Researcher: The target is thioredoxin from Diorhovirus: MTVALIRTKGCQGCNIMVDILMQVVKAYAGSSGISFLIFDKTDVPNVILQYLGIKDFPTLVITSFERIVFDEEVVNCTLPKCKGDYFTILEGTQRYVDVTAAIEKYR

The starting binder is a nanobody, numbered sequentially along its chain: QVQLVESGGGLVQAGGSLRLSCAASGFTIETYIMWWYRQAPGKEREWVAAIYGDDGKTWYADSVKGRFTISRDNAKNTVYLQMNSLKPEDTAVYYCNVNYMLRRLGARAYWGQGTQVTVSA

The two are predicted to dock like this:
């Protein structure tokens, strides 16, 4: 399972979400099988942002995959498993409890 | 090529101190969240500390807070873990970690080979 925060520079909501994400990391510190990631949007290929429908920041991406893999086959997949059942996209600043609830959906 | 190399582990008596280093190459650490993890024999790998952002903000697991300090030197592309008031429970292999975004392959986890810390009673 992967929990990735995608952010921009000069974004106060992003700084809030970094702090919330780290509170979640602390709560799950003894749990295996959860990877926590932070990326600046400039490090994420545009094709991946477009595929996931990510337009605003911060955005939290939660998936049952052990890592985010963004190759051409994944981003060109049109099957239902590629579009909704495997990714939860939370745009904007989220509350801690909403982040933990979304994580528990995949456990 | 992204590489992480830990050093500074060793044998120390309880109450002692050690400073670990993680030398990074193939990327610039300043813009990435950098992690320290540890793994004791027969246990799952556990998070210890993290450092992130332009201001170098830091976070700690409850078990090490107040005793361990993560820091970095961006000019040397190196992350440090200062470990004070060491306890036998801190005995583990210590790893640094980064998740680096490869433009073609997506995110990949990179781990150093680890450095052993042994704290005797």
């Amino acid at each position: 399972m992967t929990v990735a925060l995608i952010r921009t520079k000069g974004c106060q909501g992003c700084n809030i979400m970094v702090d919330i994400l780290m509170q979640v990391v602390k709560a799950y510190a003894g749990s295996s099988g959860i990877s926590f990631l932070i990326f600046d949007k400039t490090d994420v290929p545009n094709v991946i942002l477009q595929y996931l429908g990510i337009k605003d920041f911060p955005t939290l991406v939660i998936t049952s995959f052990e890592r985010i893999v963004f190759d051409e086959e994944v981003v060109n997949c049109t099957l239902p498993k590629c579009k909704g059942d495997y990714f939860t996209i939370l745009e904007g600043t989220q509350r801690y409890v909403d982040v933990t609830a979304a994580i528990e959906k995949y456990r | 090529q992204v590489q992480l190399v830990e050093s500074g582990g060793g044998l120390v008596q309880a109450g002692g101190s050690l400073r670990l280093s993680c030398a990074a190459s193939g990327f610039t650490i300043e813009t990435y969240i950098m992690w320290w993890y540890r793994q004791a024999p027969g246990k799952e790998r556990e998070w210890v500390a993290a450092i992130y952002g332009d201001d170098g903000k830091t976070w700690y697991a409850d078990s090490v807070k107040g005793r361990f300090t993560i820091s970095r030197d961006n000019a040397k592309n190196t992350v440090y873990l200062q470990m004070n008031s060491l306890k036998p429970e801190d005995t583990a292999v210590y790893y640094c970690n980064v998740n680096y975004m490869l433009r073609r392959l997506g995110a990949r986890a990179y781990w150093g080979q680890g450095t052993q810390v042994t704290v005797s009673a």

Modeller: All structures and binding effects here are computed predictions, not experimental findings.

Researcher: In the binder's CDR3, Gly106 grazes target Ile68 and Phe70, and Arg108 sits near the like-charged target Arg67. Would p.Gly106Leu/p.Arg108Glu mature affinity?

Modeller: No, predicted affinity erodes. Leu106 packs on Arg67 and Glu108 forms a salt bridge with it, but binder Met101 loses target Pro45 and Phe70. Disturbed loop packing may outweigh the better charge pairing.

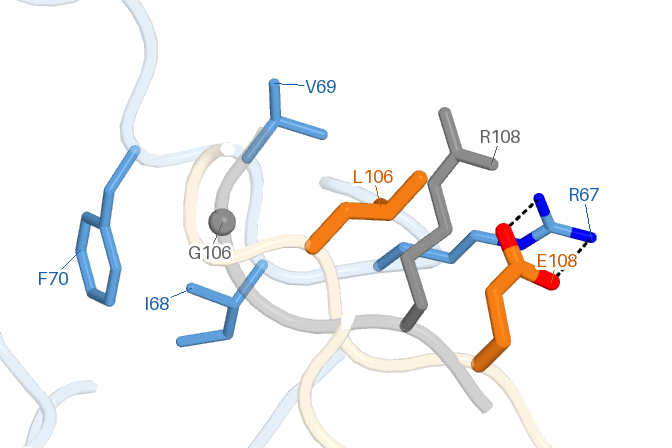
Substitutions p.Gly106Leu/p.Arg108Glu near Arg67 and Phe70, with old side chains gray, new ones orange and target residues blue. The close-ups each come from a single predicted structure, whose polar contacts are dashed; the discussion ignores those that don't recur across predictions.

Researcher: CDR1's Trp35 packs on target Met22, Val25 and Phe36, and CDR2's Ala50 brushes Met22. If I introduce p.Trp35Tyr/p.Ala50Gly, does binding go down?

Modeller: Yes, it drops sharply in the prediction, leaving no reliable pose. Both residues shrink, which could leave this hydrophobic patch poorly covered.

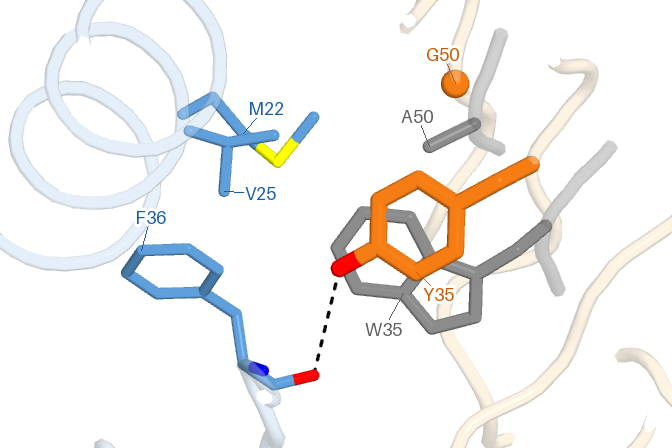
Substitutions p.Trp35Tyr/p.Ala50Gly near target Met22, Val25 and Phe36.

Researcher: CDR1's Tyr32 skims target Asp43. Besides Arg108 near Arg67, CDR3 has Ala107, which touches target Phe39 and pairs backbones with Ile68. With p.Tyr32Phe/p.Ala107Val/p.Arg108Thr, would binding remain the same?

Modeller: No, it is expected to decrease. Val107 adds target Leu37, Phe32 still skims Asp43, and Thr108 makes no lasting contact. These contacts don't explain the loss.

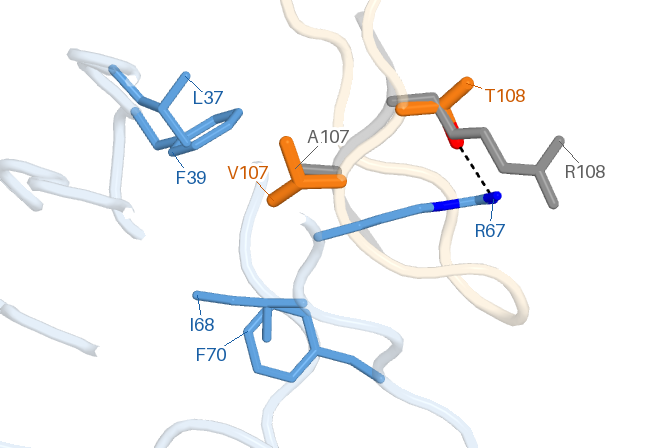
Substitutions p.Ala107Val/p.Arg108Thr near target Leu37, Phe39 and Arg67.

Researcher: CDR2's Tyr52 lies against target Arg7, Val18 and Ile38, while CDR3's Arg104 grazes Phe70 and Asp71. Changing these along with Tyr32, does p.Tyr32Lys/p.Tyr52Asp/p.Arg104Tyr weaken or strengthen association?

Modeller: It strengthens the modelled association, and this variant becomes the template. Salt bridges join Lys32 to target Asp43, Asp52 to Arg7, and the unchanged Asp54 to Lys9. Tyr104 only brushes Phe70. Complementary charge probably helps, though no single substitution can take the credit.

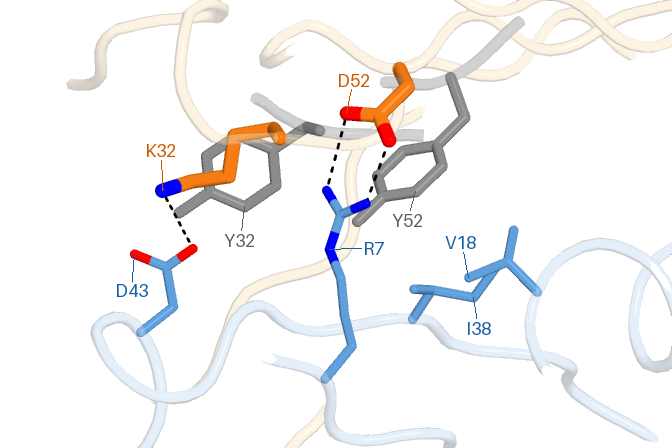
Substitutions p.Tyr32Lys/p.Tyr52Asp near target Asp43 and Arg7.

Researcher: Given that light touch of Tyr104 on Phe70, would p.Tyr104Leu be an affinity-maturing change?

Modeller: No, computed affinity falls. Leu104 grazes target Phe70 and Asp71, and binder Arg103 gains Pro45, so the contacts offer no clear reason.

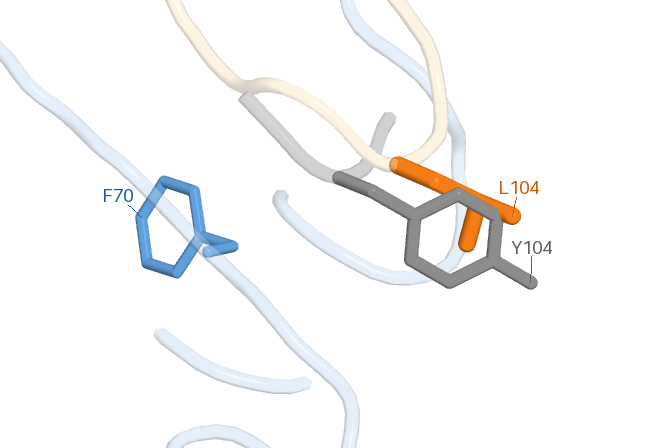
Substitution p.Tyr104Leu beside target Phe70.

Researcher: CDR1's Ile33 rests on target Ile38, and Ala107 on Phe39 and Ile68. So if I introduce p.Ile33Phe/p.Ala107Asn, does binding go down?

Modeller: No, predicted binding goes up, and both join the template. Phe33 spans target Val18, Met22 and Ile38. Asn107 packs on Leu37, Arg67 and Ile68, and its amide hydrogen-bonds to Ile68's backbone. Wider hydrophobic coverage and added hydrogen bonding could both contribute.

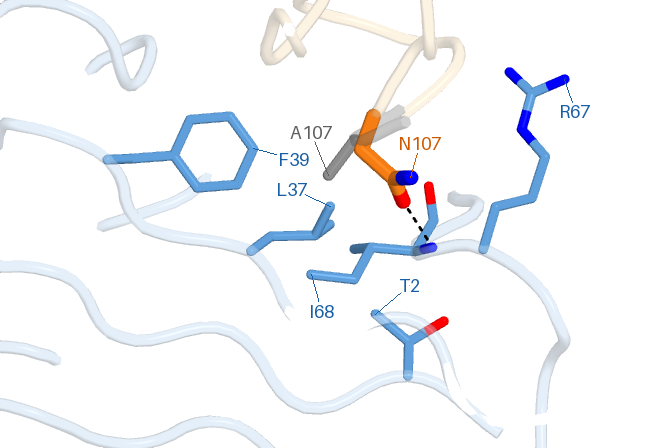
Substitution p.Ala107Asn near target Leu37, Arg67 and Ile68.

Researcher: Phe33 and Trp35 now share target Met22, while CDR3's Leu102 skims Pro45 and Ile48. If p.Phe33Tyr/p.Trp35Leu/p.Leu102Tyr were the only difference, would binding remain the same?

Modeller: No, the predicted decrease is large, with no dependable pose. Losing tryptophan's broad ring or pushing a hydroxyl into a nonpolar patch might be responsible.

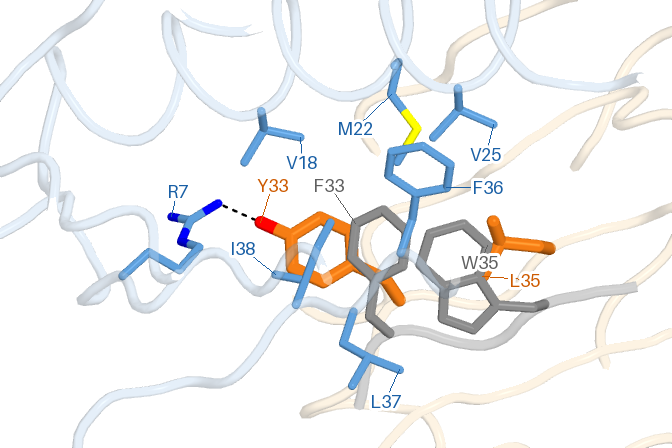
Substitutions p.Phe33Tyr/p.Trp35Leu near target Val18, Met22 and Phe36.

Researcher: With Phe33 covering Val18, Met22 and Ile38, does p.Phe33Leu alone weaken or strengthen association?

Modeller: It weakens it in the model. Leu33 reaches only Ile38, as isoleucine did, suggesting that the ring's reach across the patch matters more than hydrophobicity alone.

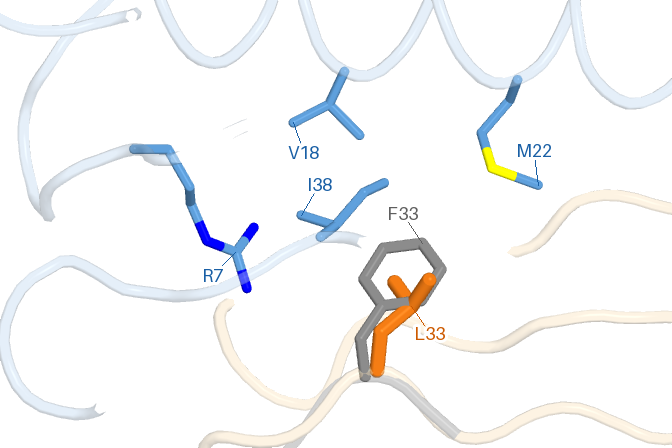
Substitution p.Phe33Leu near target Val18, Met22 and Ile38.

Researcher: CDR3's Leu105 hydrogen-bonds to target Arg67 through its backbone. Would p.Leu105Glu mature affinity?

Modeller: Yes, predicted affinity matures, and Glu105 enters the template. The backbone bond persists, although binder Asn107 loses some contacts with Arg67 and Ile68. A negative charge may suit the arginine's surroundings, but no salt bridge appears, so the reason is uncertain.

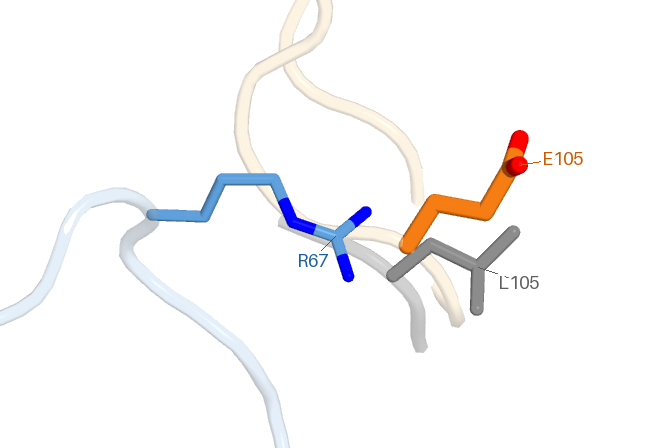
Substitution p.Leu105Glu beside target Arg67.

Researcher: Trp35 covers target Met22, Val25 and Phe36, and CDR3's Asn99 lies on Leu37 and Phe39. Does binding go down with p.Trp35Arg/p.Asn99Thr?

Modeller: Yes, modelled binding drops. Thr99 keeps both contacts, but Arg35 trades the packing for a hydrogen bond to Phe36's backbone, and binder Phe33 loses Val18. One polar bond seems a poor replacement for a buried ring.

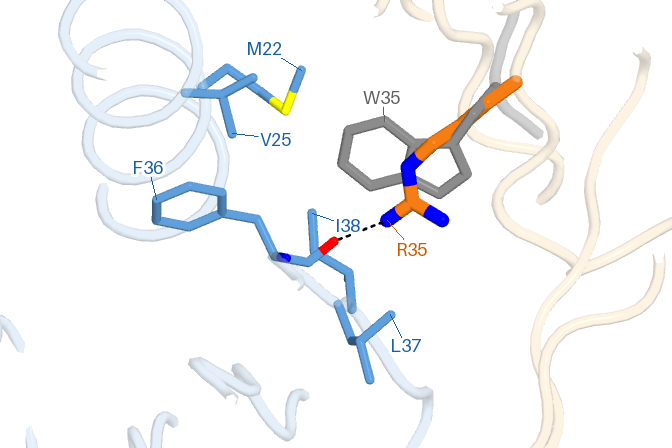
Substitution p.Trp35Arg near target Met22, Val25 and Phe36.

Researcher: CDR2's Lys57 forms a salt bridge with target Asp19, Leu102 skims Pro45 and Ile48, and Asn107 bonds to the backbone of Glu66 and Ile68. Would binding stay the same with p.Lys57His/p.Leu102Met/p.Asn107Met?

Modeller: No, it is predicted to decrease. Met107 packs on target Ile6, Phe39, Val44 and Ile68, but binder Met101 loses Phe39 and Val44. His57 and Met102 hold no stable contact, and the salt bridges to Asp19 and Asp43 vanish, plausibly costing more than the new packing returns.

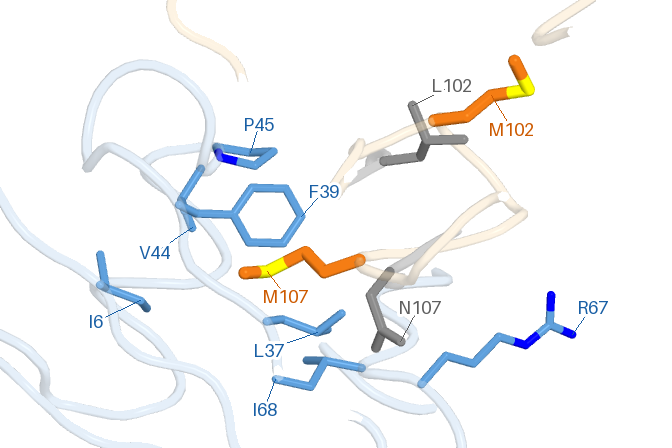
Substitutions p.Leu102Met/p.Asn107Met near target Phe39, Val44, Pro45 and Ile68.

Researcher: CDR3's Tyr100 just grazes target Phe39. Does p.Tyr100Ser weaken or strengthen association?

Modeller: Neither, by prediction, so the template stays. Ser100 grazes Phe39 too, suggesting that the ring contributes little.

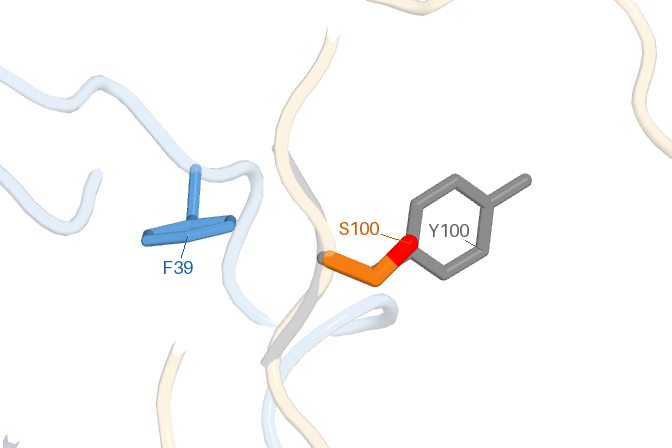
Substitution p.Tyr100Ser beside target Phe39.

Researcher: CDR2's Asp54 rests on target Lys9, and CDR3's Arg103 on Pro45 and Val47. Would p.Asp54Gln/p.Arg103Ser count as affinity-maturing?

Modeller: No, computed affinity stays about flat, and neither is kept. Gln54 gains hydrogen bonds to target Arg7 and Asp40, while Ser103 loses Val47. The effects may cancel, or both may be small.

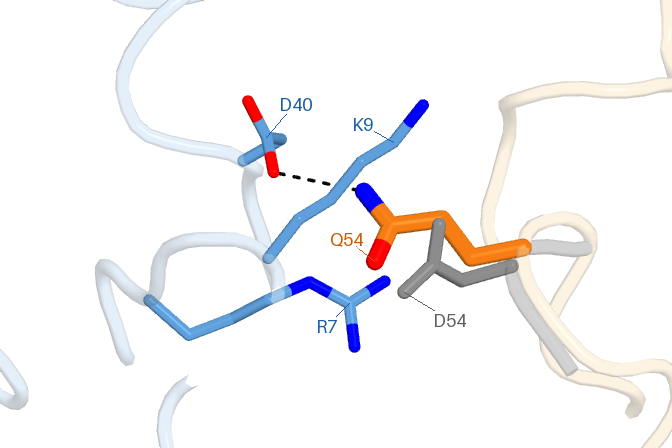
Substitution p.Asp54Gln near target Arg7, Lys9 and Asp40.

Researcher: CDR1's Thr31 brushes target Arg7 and Lys9. If I introduce p.Thr31Leu, does binding go down?

Modeller: No, it holds roughly steady in the model, and Thr31 stays. Leucine makes the same faint contacts, apparently finding nothing to bury itself against.

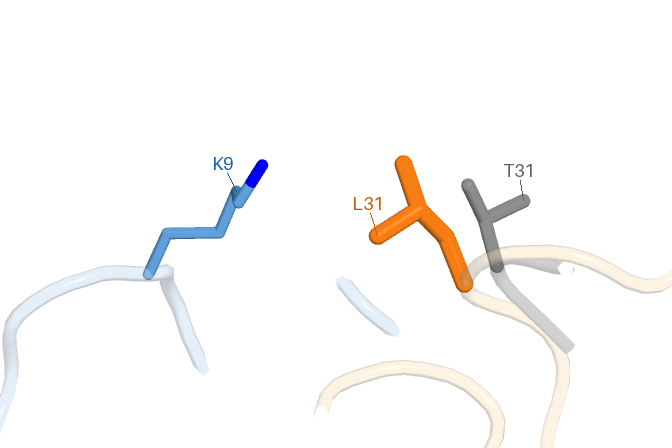
Substitution p.Thr31Leu beside target Lys9.

Researcher: Phe33 sits on the Met22 patch, while Glu105 and Asn107 hydrogen-bond along the target's Glu66 to Ile68 stretch. Would p.Phe33Lys/p.Glu105Tyr/p.Asn107Trp leave binding unchanged?

Modeller: No, predicted binding falls steeply, and no trustworthy pose emerges. A charge on the hydrophobic patch and bulky rings replacing polar residues are both plausible causes.

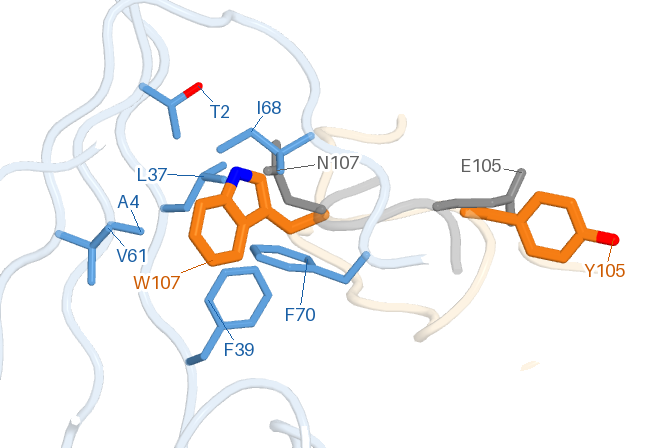
Substitutions p.Glu105Tyr/p.Asn107Trp near target Leu37, Phe39, Ile68 and Phe70.

Researcher: Gly106 lightly touches target Ile68 and Val69. Does p.Gly106Ile weaken or strengthen association?

Modeller: The computed association weakens. Ile106 packs on target Ile48, Ile68 and Phe70 and pairs backbones with Ile68, but binder Met101 loses Ile68, and Arg103 loses Pro45 and Val47. As with leucine here, added bulk seems to rearrange the loop at its neighbours' expense.

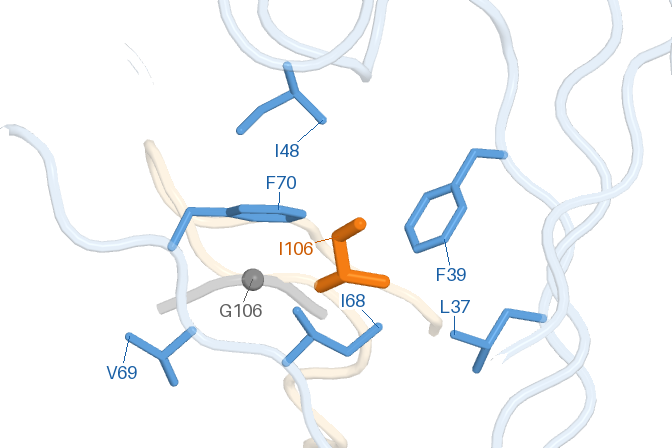
Substitution p.Gly106Ile near target Ile48, Ile68 and Phe70.

Researcher: With Asp54 on target Lys9 and Gly106 beside Ile68, would p.Asp54Ser/p.Gly106Pro mature affinity?

Modeller: No, predicted affinity erodes. Ser54 only grazes target Arg7 and Pro106 only Arg67, while binder Asn107 loses its packing on Leu37 and Arg67. The loop may need glycine's flexibility, though Ser54 could share the blame.

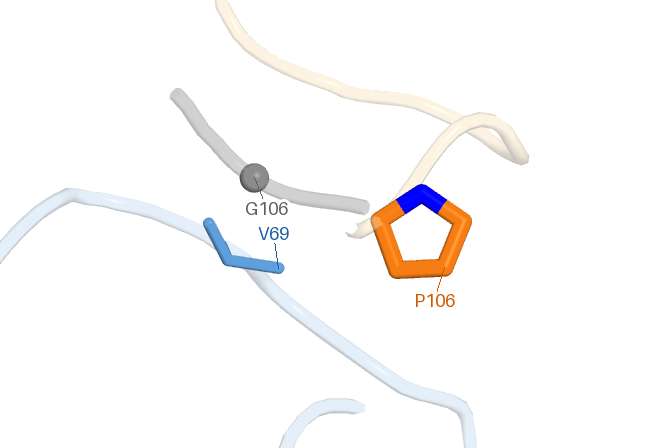
Substitution p.Gly106Pro near target Val69, with the old binder laid onto the new pose.

Researcher: Phe33 covers target Val18, Met22 and Ile38, and Asn99 and Asn107 both touch Leu37. Does binding go down with p.Phe33Leu/p.Asn99Gly/p.Asn107Ser?

Modeller: Yes, it is expected to drop. Leu33 again reaches only Ile38, and Gly99 hardly meets Leu37 or Phe39. Ser107 bonds to Ile68 but misses Glu66. Leu33 was unfavorable alone, so the other two cannot be judged separately.

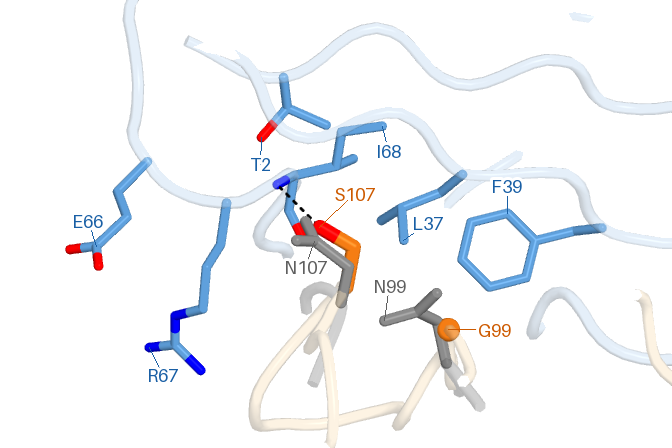
Substitutions p.Asn99Gly/p.Asn107Ser near target Leu37, Phe39, Glu66 and Ile68.

Researcher: Which design comes out best?

Modeller: The template carrying p.Tyr32Lys/p.Ile33Phe/p.Tyr52Asp/p.Arg104Tyr/p.Leu105Glu/p.Ala107Asn has a confidently modelled interface and is predicted to bind far better than the start: QVQLVESGGGLVQAGGSLRLSCAASGFTIETKFMWWYRQAPGKEREWVAAIDGDDGKTWYADSVKGRFTISRDNAKNTVYLQMNSLKPEDTAVYYCNVNYMLRYEGNRAYWGQGTQVTVSA

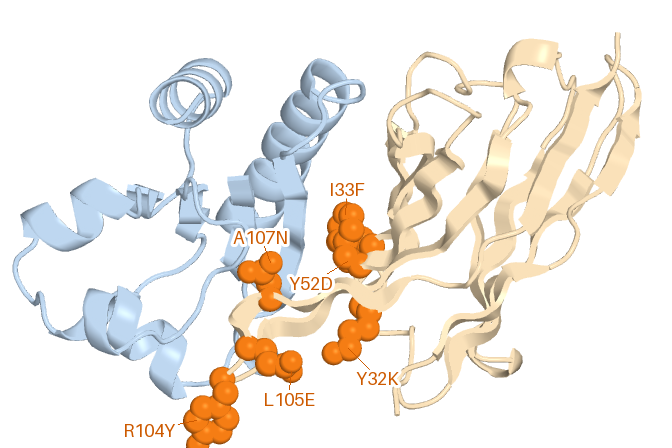
The final complex, with the target pale blue, the binder pale orange and side chains differing from the start as orange spheres.

Researcher: What does this target want from a binder?

Modeller: The predictions favor aromatic cover over target Val18, Met22, Val25, Phe36 and Ile38, supplied by binder Phe33 and Trp35 with framework Trp47 and CDR2's Trp59. Around that core they favor complementary charges: Lys32 for target Asp43, Asp52 for Arg7 and Lys57 for Asp19.

In CDR3, they favor Met101 packed among target Phe39, Val44, Pro45, Ile48 and Ile68, with polar Glu105 and Asn107 along Glu66 to Ile68. Tyrosine beats leucine at 104, while positions 31 and 100 appear tolerant.

They argue against smaller or charged residues at 33 and 35, against bulk or rigidity in place of Gly106, and against new contacts that displace existing ones.